# A nanobody against a putative site-specific DNA endonuclease

The starting design was a nanobody (VHH) modelled against a putative site-specific DNA endonuclease, possibly a single domain of that protein. Residues are numbered sequentially along each chain, not by an antibody scheme.

Target: MKLETQWIVGFVEGTGCFHVSINPNLEARQSLLPEFSVVQHKKNVQILYALKTYFCCGVVQGDGNVMIYRVRNLNHLTKIIIPFFEKHLLKTKQRIAFQKFRTILLKMERKEYLTVEGFEKIKTLSKDLDANV

Starting nanobody: QVQLVESGGGLVQAGGSLRLSCAASESDLSFRTMGWFRQAPGPEREFVATIIVRQGLTYYRNSVKGRFTISRDNAKNTVYLQMNNMKPEDTAVYYCAAGRGFYLNEASNYAYWGQGTQVTVSS

Predicted starting complex, target first:
Amino acid sequence: MKLETQWIVGFVEGTGCFHVSINPNLEARQSLLPEFSVVQHKKNVQILYALKTYFCCGVVQGDGNVMIYRVRNLNHLTKIIIPFFEKHLLKTKQRIAFQKFRTILLKMERKEYLTVEGFEKIKTLSKDLDANV
Amino acid sequence: QVQLVESGGGLVQAGGSLRLSCAASESDLSFRTMGWFRQAPGPEREFVATIIVRQGLTYYRNSVKGRFTISRDNAKNTVYLQMNNMKPEDTAVYYCAAGRGFYLNEASNYAYWGQGTQVTVSS
Repeated sequence: MKLETQWIVGFVEGTGCFHVSINPNLEARQSLLPEFSVVQHKKNVQILYALKTYFCCGVVQGDGNVMIYRVRNLNHLTKIIIPFFEKHLLKTKQRIAFQKFRTILLKMERKEYLTVEGFEKIKTLSKDLDANV
Repeated sequence: QVQLVESGGGLVQAGGSLRLSCAASESDLSFRTMGWFRQAPGPEREFVATIIVRQGLTYYRNSVKGRFTISRDNAKNTVYLQMNNMKPEDTAVYYCAAGRGFYLNEASNYAYWGQGTQVTVSS
């Protein structure tokens, strides 16, 4: 399956997730788990593999009826995913979610989590990002 | 803070049924993933079932497929686990879990947890 840019944007509007979770059992950078993901029923898994091919990153994983395309690597997110959606704009709630996600990941790229103040700011922004789910 | 509250645990005879419920204590945020884990004596929580709430996609541990059903009430932000044809090996503390991303069977991905409810299956 070959994907076109406008189709990808529309598809992510309905099925995509920009999220930063925090693992309380880890510290600093390792506790911050940013991700871009798309979920599908296994009968549509070829769409997820096409996304992986298109972005040249991420993994397709899952079991049973649930499959997920997932990008968690910070460099892939900042160098591939974020620039794609900066150029090809999401609309509606996903645009707001993406903008907040981008802000958080840029702070992570600058290593702002290395201070208590920076880490707490990232945690606050991550909670605010989830409020638009 | 959001709390998950389980109910419905108890004692049941082998072959019997129980239905567990899990509700969020606050309704101002929605979870994308909710699920059930269980812990028998031992160090690790064992995956039981997951639902991707908006899409209604479900995923089960192999040993419970066909016996357990996870479902949701979207209006109440509540998940249920219907457990049929129960076996002594299903005896455990059952925990509701939730998160705001898409998750499957890895407990470490879930940020929100209930207190647990004891389920005991007698021979």

All structures here were computed, and every effect on binding was judged from a predicted interface rather than measured.

The nanobody sat mainly on the target's strands. In CDR3, F102 lay against target C17, S37, V38, V39 and I68 and made a backbone hydrogen bond to R70. Binder L104 covered target G62, V66 and I68, Y103 hydrogen-bonded to target H19, and R100 reached target H19 and D130.

From CDR2, I52 and Q55 met target V39, L57 rested on target Q40, H41 and V66, and Y59 hydrogen-bonded to target D63. From CDR1, R32 touched target C17 and V133. Each round mutated the working design, meaning the best one so far.

## Round 1: R32→P and L104→Y

With R32→P and L104→Y, predicted binding came out weaker than for the starting design. Proline in CDR1 lost the arginine's contacts with target C17 and V133. Tyrosine in CDR3 kept target G62 and I68 but lost V66. Either loss could have mattered.

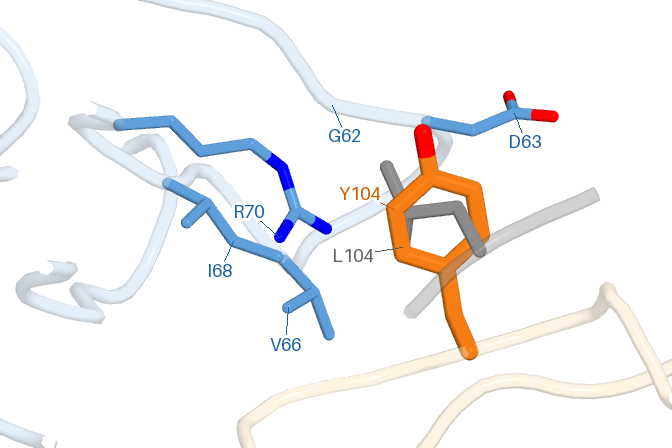
L104→Y near target G62, V66 and I68, with the old side chain gray, the new one orange and target residues blue. Here and below, any dashes link polar atoms that lie close in one sampled model; the text follows the consensus of the predictions, so the two can differ.

## Round 2: G101→L

The CDR3 mutation G101→L gave a looser predicted binder than the working design. Glycine had only grazed target C17 and H19, and the leucine variant could not be placed reliably. The loop may have needed glycine's small size or backbone freedom.

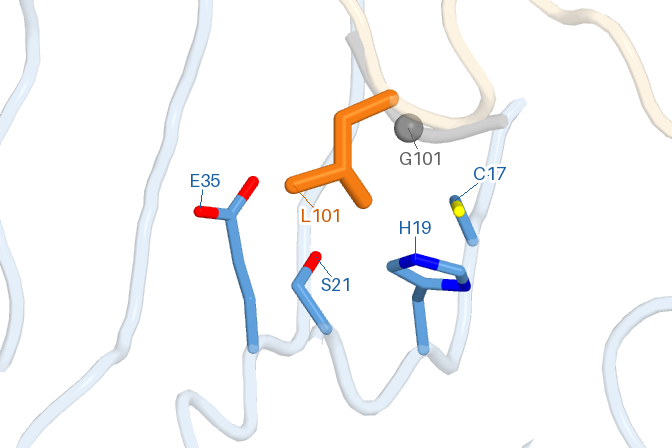
G101→L with target C17, H19, S21 and E35.

## Round 3: R32→K and N109→S

With R32→K and N109→S introduced, predicted affinity held steady. Lysine, long and positive like arginine, kept target C17 but lost V133. Serine in CDR3 gave up a marginal touch on target R72, while binder R100 gained a hydrogen bond to the backbone of target D130. Neither mutation was kept.

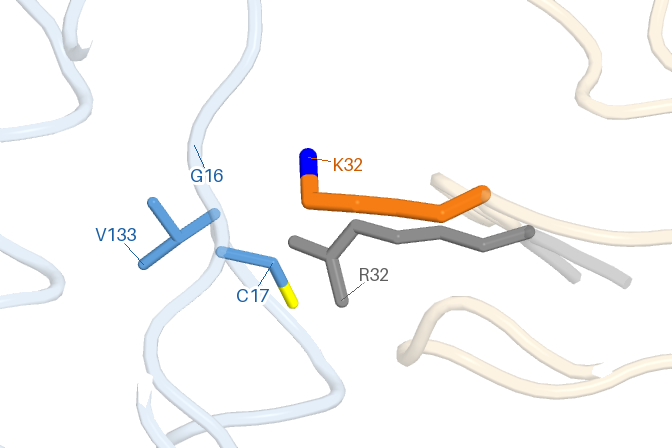
R32→K with target G16, C17 and V133.

## Round 4: G101→L and S108→V

With G101→L and S108→V, modelled binding came out weaker. This time leucine lay against target H19 and E35, while position 108 made no lasting contact as serine or valine. Since G101→L had also lost ground alone, it was the likelier cause despite its new contacts.

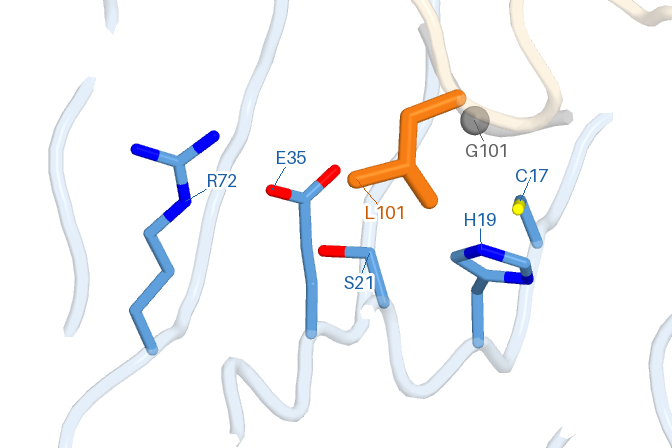
G101→L with target C17, H19, E35 and R72.

## Round 5: F102→P

F102→P produced a looser binder in the prediction. Proline kept most of phenylalanine's partners and the backbone bond to target R70, but lost V38. The pose shifted, separating binder R32, Q55 and L104 from target V133, V39 and G62, respectively. A large aromatic ring probably seated the nanobody better than the small, rigid proline.

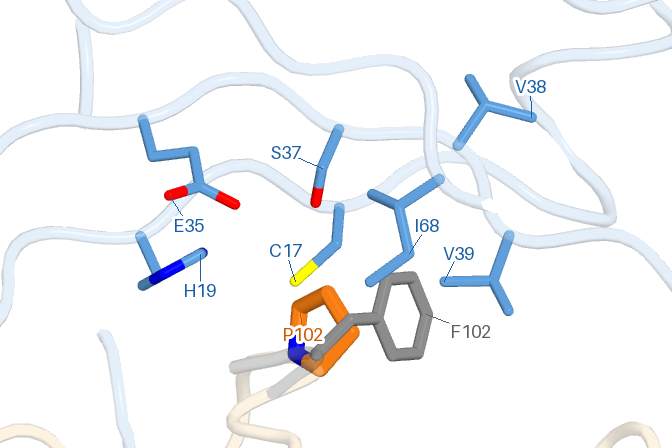
F102→P with target C17, S37, V38, V39 and I68.

## Round 6: R100→Y

With R100→Y introduced, predicted affinity rose. Arginine had lain against target H19 and D130. Tyrosine kept D130 and added V133, while binder Y103 now packed against H19. A broad ring apparently suited this patch better than a flexible positive chain, even beside an aspartate. This variant became the working design.

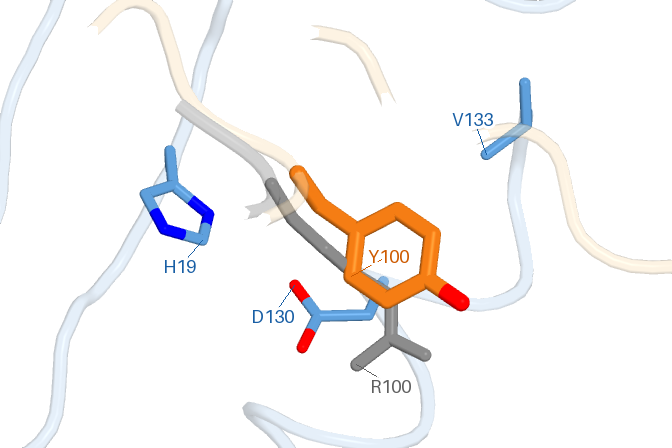
R100→Y with target H19, D130 and V133.

## Round 7: T58→K

With T58→K, computed binding came out about equal to the working design's. Threonine in CDR2 had brushed target N65 and V66, and lysine brushed only V66. Neighbouring binder L57 picked up target V39. Position 58 seemed peripheral, and threonine stayed.

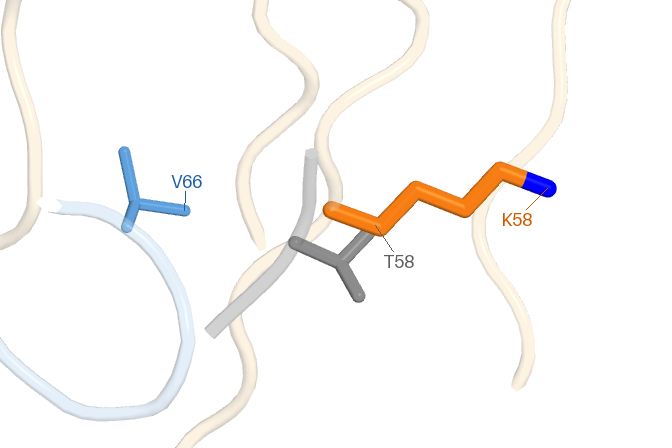
T58→K with target V66.

## Round 8: R32→G

R32→G yielded a looser predicted binder. Removing the side chain removed its contact with target C17. Binder Y100 also lost target V133, and Y103 no longer packed on H19. A new hydrogen bond from binder R54 to the backbone of target G16 evidently did not compensate.

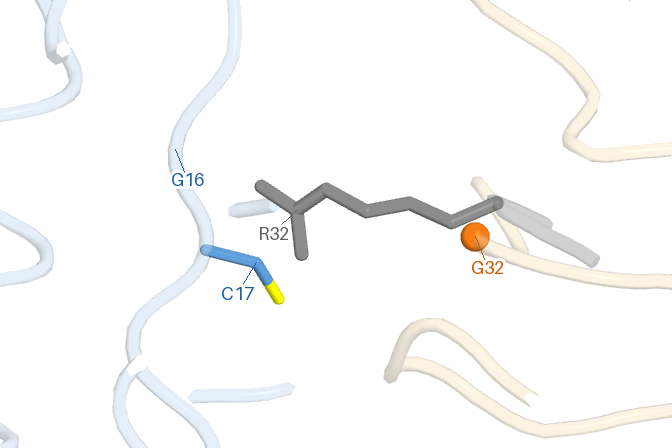
R32→G with target G16 and C17.

## Round 9: Y100→E and Y112→E

With Y100→E and Y112→E introduced, predicted affinity fell sharply, and no dependable pose emerged. Y100 had covered target D130 and V133, and Y112, also in CDR3, had skimmed D130. Two rings thus gave way to negative charges near an aspartate. Repulsion and lost packing were plausible causes, though neither mutation was isolated.

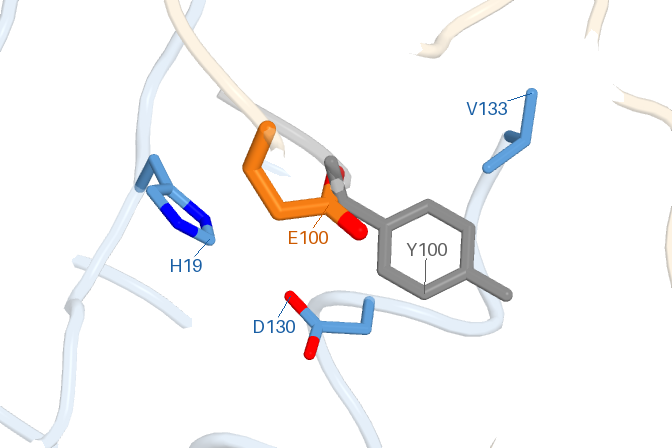
Y100→E, laid onto the earlier design's pose, with target H19, D130 and V133.

## Round 10: R32→K

With R32→K alone, predicted binding came out level with the working design. Lysine lay against target C17 just as arginine had. As in round 3, the two long, positive side chains appeared interchangeable, and arginine was retained.

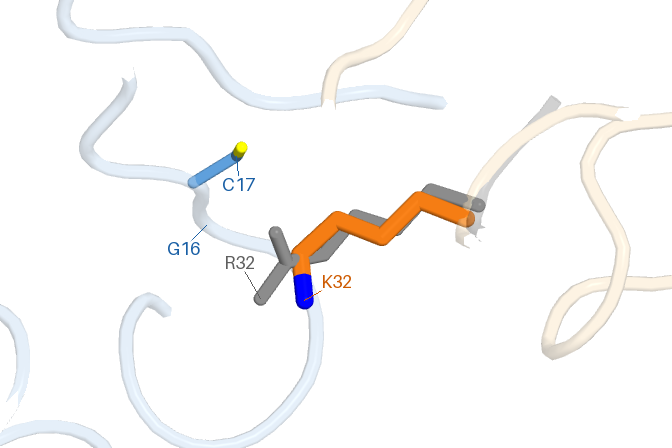
R32→K with target G16 and C17.

## Round 11: L57→E and S108→T

L57→E with S108→T made a far looser predicted binder, whose placement was uncertain. Leucine had rested on target Q40, H41 and V66, whereas S108 had no stable partner. Putting a charge into leucine's packing site was the more plausible cause, but the pair could not establish that.

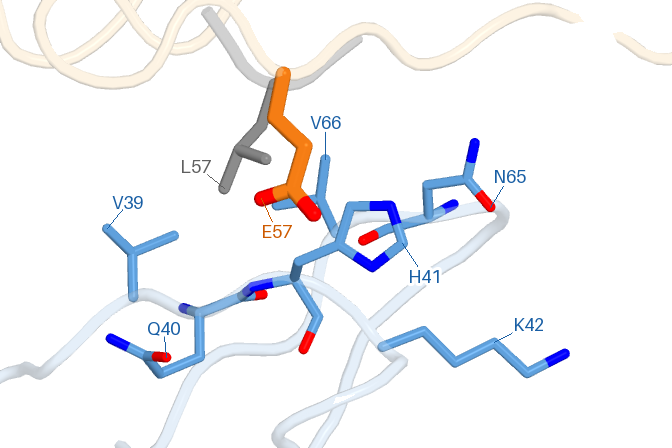
L57→E, laid onto the earlier design's pose, with target V39, Q40, H41 and V66.

## Round 12: F102→W and N109→L

With F102→W and N109→L introduced, modelled affinity held steady. Tryptophan kept most of phenylalanine's contacts in the working design, trading target T15 for V38. Leucine replaced a faint touch on target R72 with packing on S21 and L33.

Binder E106 gained a salt bridge to target R72 and S108 a hydrogen bond to target N23, while L104 lost target V66. The added contacts brought no net predicted gain, and neither mutation was kept.

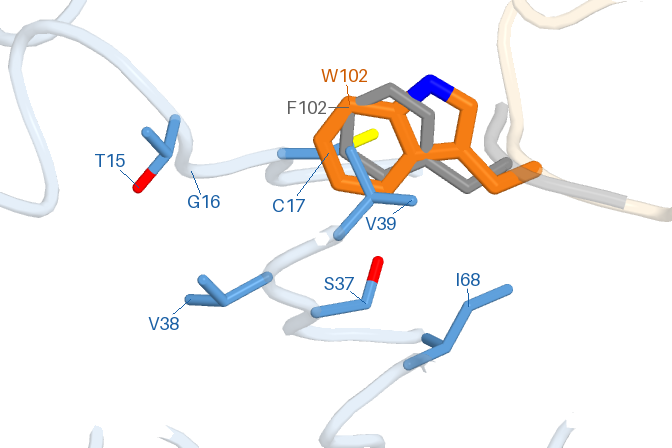
F102→W with target T15, G16, C17, S37, V38 and V39.

## Round 13: L104→Y

With L104→Y alone, predicted binding came out much weaker, and the complex had no trustworthy pose. Leucine had fitted against target G62, V66 and I68. This largely nonpolar patch probably suited a compact aliphatic side chain better than a longer ring with a hydroxyl, consistent with round 1.

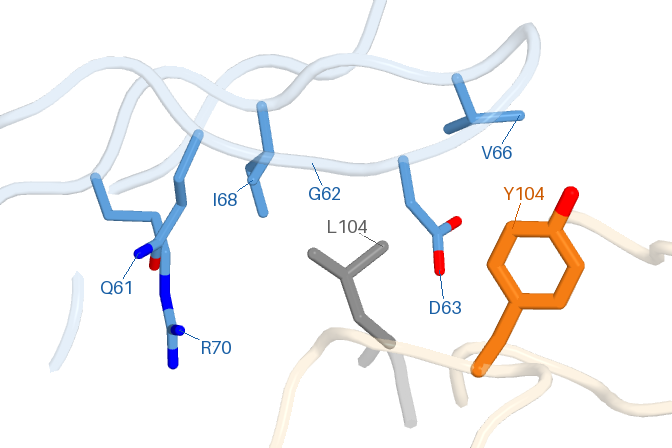
L104→Y with target G62, D63, V66 and I68.

## Round 14: N105→Q

The CDR3 mutation N105→Q gave a binder predicted to be as tight as the working design. Asparagine had scarcely reached target D63, and the longer glutamine hydrogen-bonded to it. However, binder Y103 stopped packing on target H19, perhaps offsetting the new bond. Asparagine stayed.

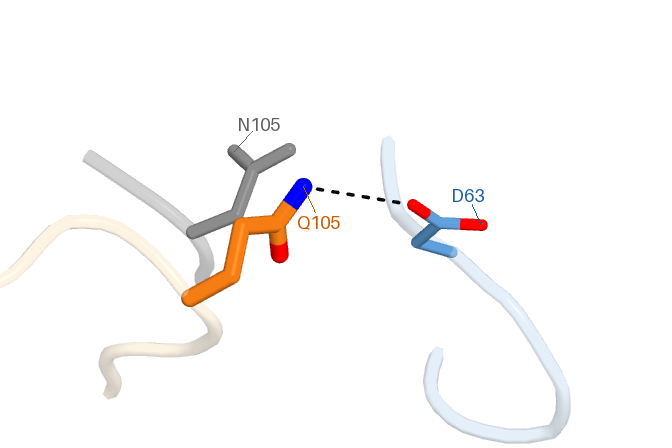
N105→Q with target D63.

## Round 15: R32→Y

With R32→Y introduced, computed affinity fell steeply. Tyrosine did not hold arginine's contact with target C17, although binder F31 gained target K93 and V133, and L57 gained V39. The site seemed to prefer a slender, positive side chain, but the contacts did not explain the size of the drop.

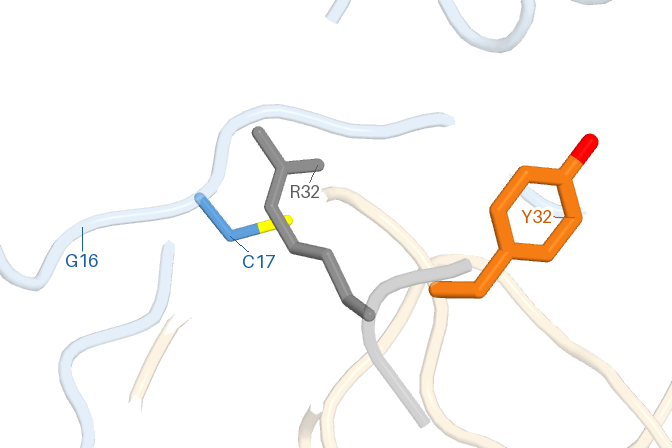
R32→Y with target G16 and C17.

## Round 16: N109→R

With N109→R, predicted binding came out stronger. Asparagine had only brushed target R72. Arginine packed against target L33 and R72 and formed a salt bridge with E35, while binder E106 gained salt bridges to target R70 and R72.

These pairings probably outweighed the like charge of nearby R72. Serine and leucine, tried here in paired mutations, could not have supplied the bridge to E35. N109→R joined the working design.

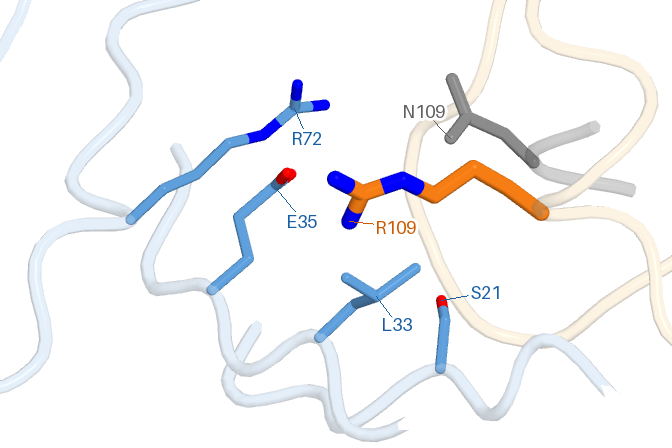
N109→R with target S21, L33, E35 and R72.

## Round 17: G99→S and F102→Y

G99→S with F102→Y produced a tighter predicted binder. Serine in CDR3 lightly touched target H19, where glycine had no steady contact. Tyrosine kept target C17, S37, V39 and the backbone bond to R70. It also covered T15 and G16, which phenylalanine had reached only in some models.

Binder K65, in the framework, gained a salt bridge to target D63, and Y103 packed on target E35, while E106 lost its bridge to R70. Neither mutation could be credited alone, and both were carried forward.

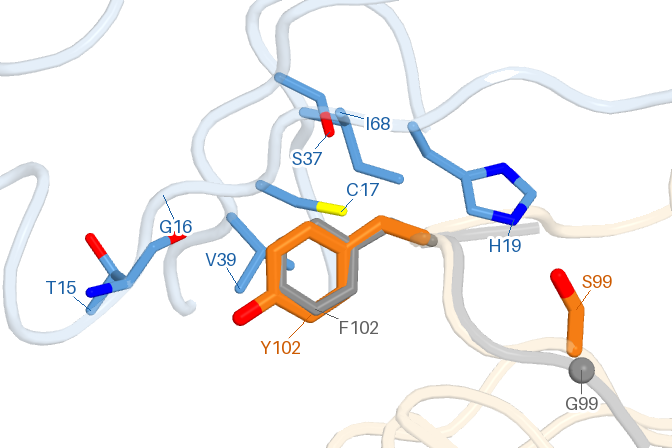
F102→Y and G99→S with target T15, G16, C17, H19, S37 and V39.

## Round 18: Y59→H

With Y59→H introduced, predicted affinity held steady. In the working design, this CDR2 tyrosine lay against target D63 and V66, and the smaller histidine kept only D63. The V66 contact seemed dispensable at this position, and tyrosine stayed.

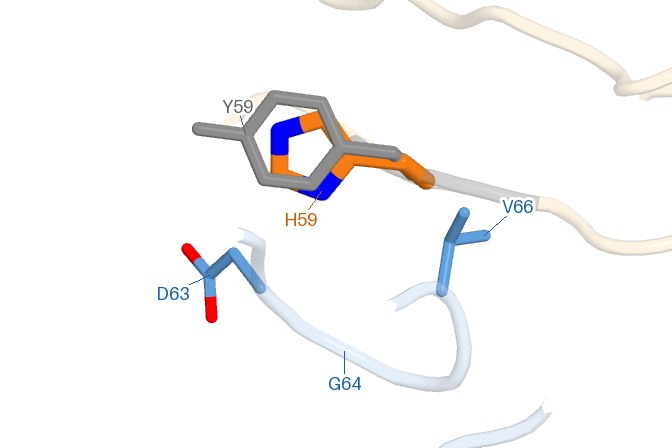
Y59→H with target D63, G64 and V66.

## The final design and what the target wants

The best design came from round 17 and carried G99→S, R100→Y, F102→Y and N109→R, all in CDR3. It had a confidently modelled interface and was predicted to bind far better than the start.

Final nanobody: QVQLVESGGGLVQAGGSLRLSCAASESDLSFRTMGWFRQAPGPEREFVATIIVRQGLTYYRNSVKGRFTISRDNAKNTVYLQMNNMKPEDTAVYYCAASYGYYLNEASRYAYWGQGTQVTVSS

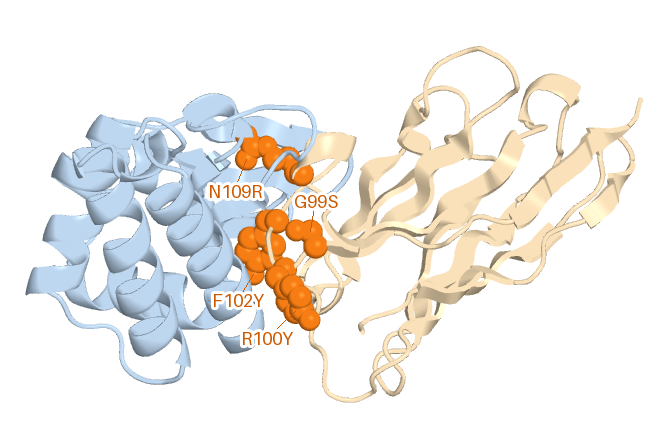
The final complex, with the target pale blue, the binder pale orange and side chains that differ from the start as orange spheres.

The predictions favored an interface carried mainly by CDR3, with an aromatic ring at binder position 102 over target C17, S37 and V39, and tyrosine at 100 against target D130 and V133. They favored leucine at 104 on target V66 and I68, and arginine at 109 to pair with target E35. Binder Y103 on target H19 and E106 opposite target R72 completed this surface, though neither was mutated.

Outside CDR3, the predictions favored arginine or lysine at 32 against target C17 and, less certainly, leucine at 57 against target Q40, H41 and V66. Positions 58, 59 and 105 tolerated the substitutions tried.

They argued against leucine in place of G101, proline at 102, tyrosine at 104, and glycine or tyrosine at 32. Proline at 32 and glutamate at 57, 100 or 112 also looked unfavorable, although each was seen only alongside another mutation.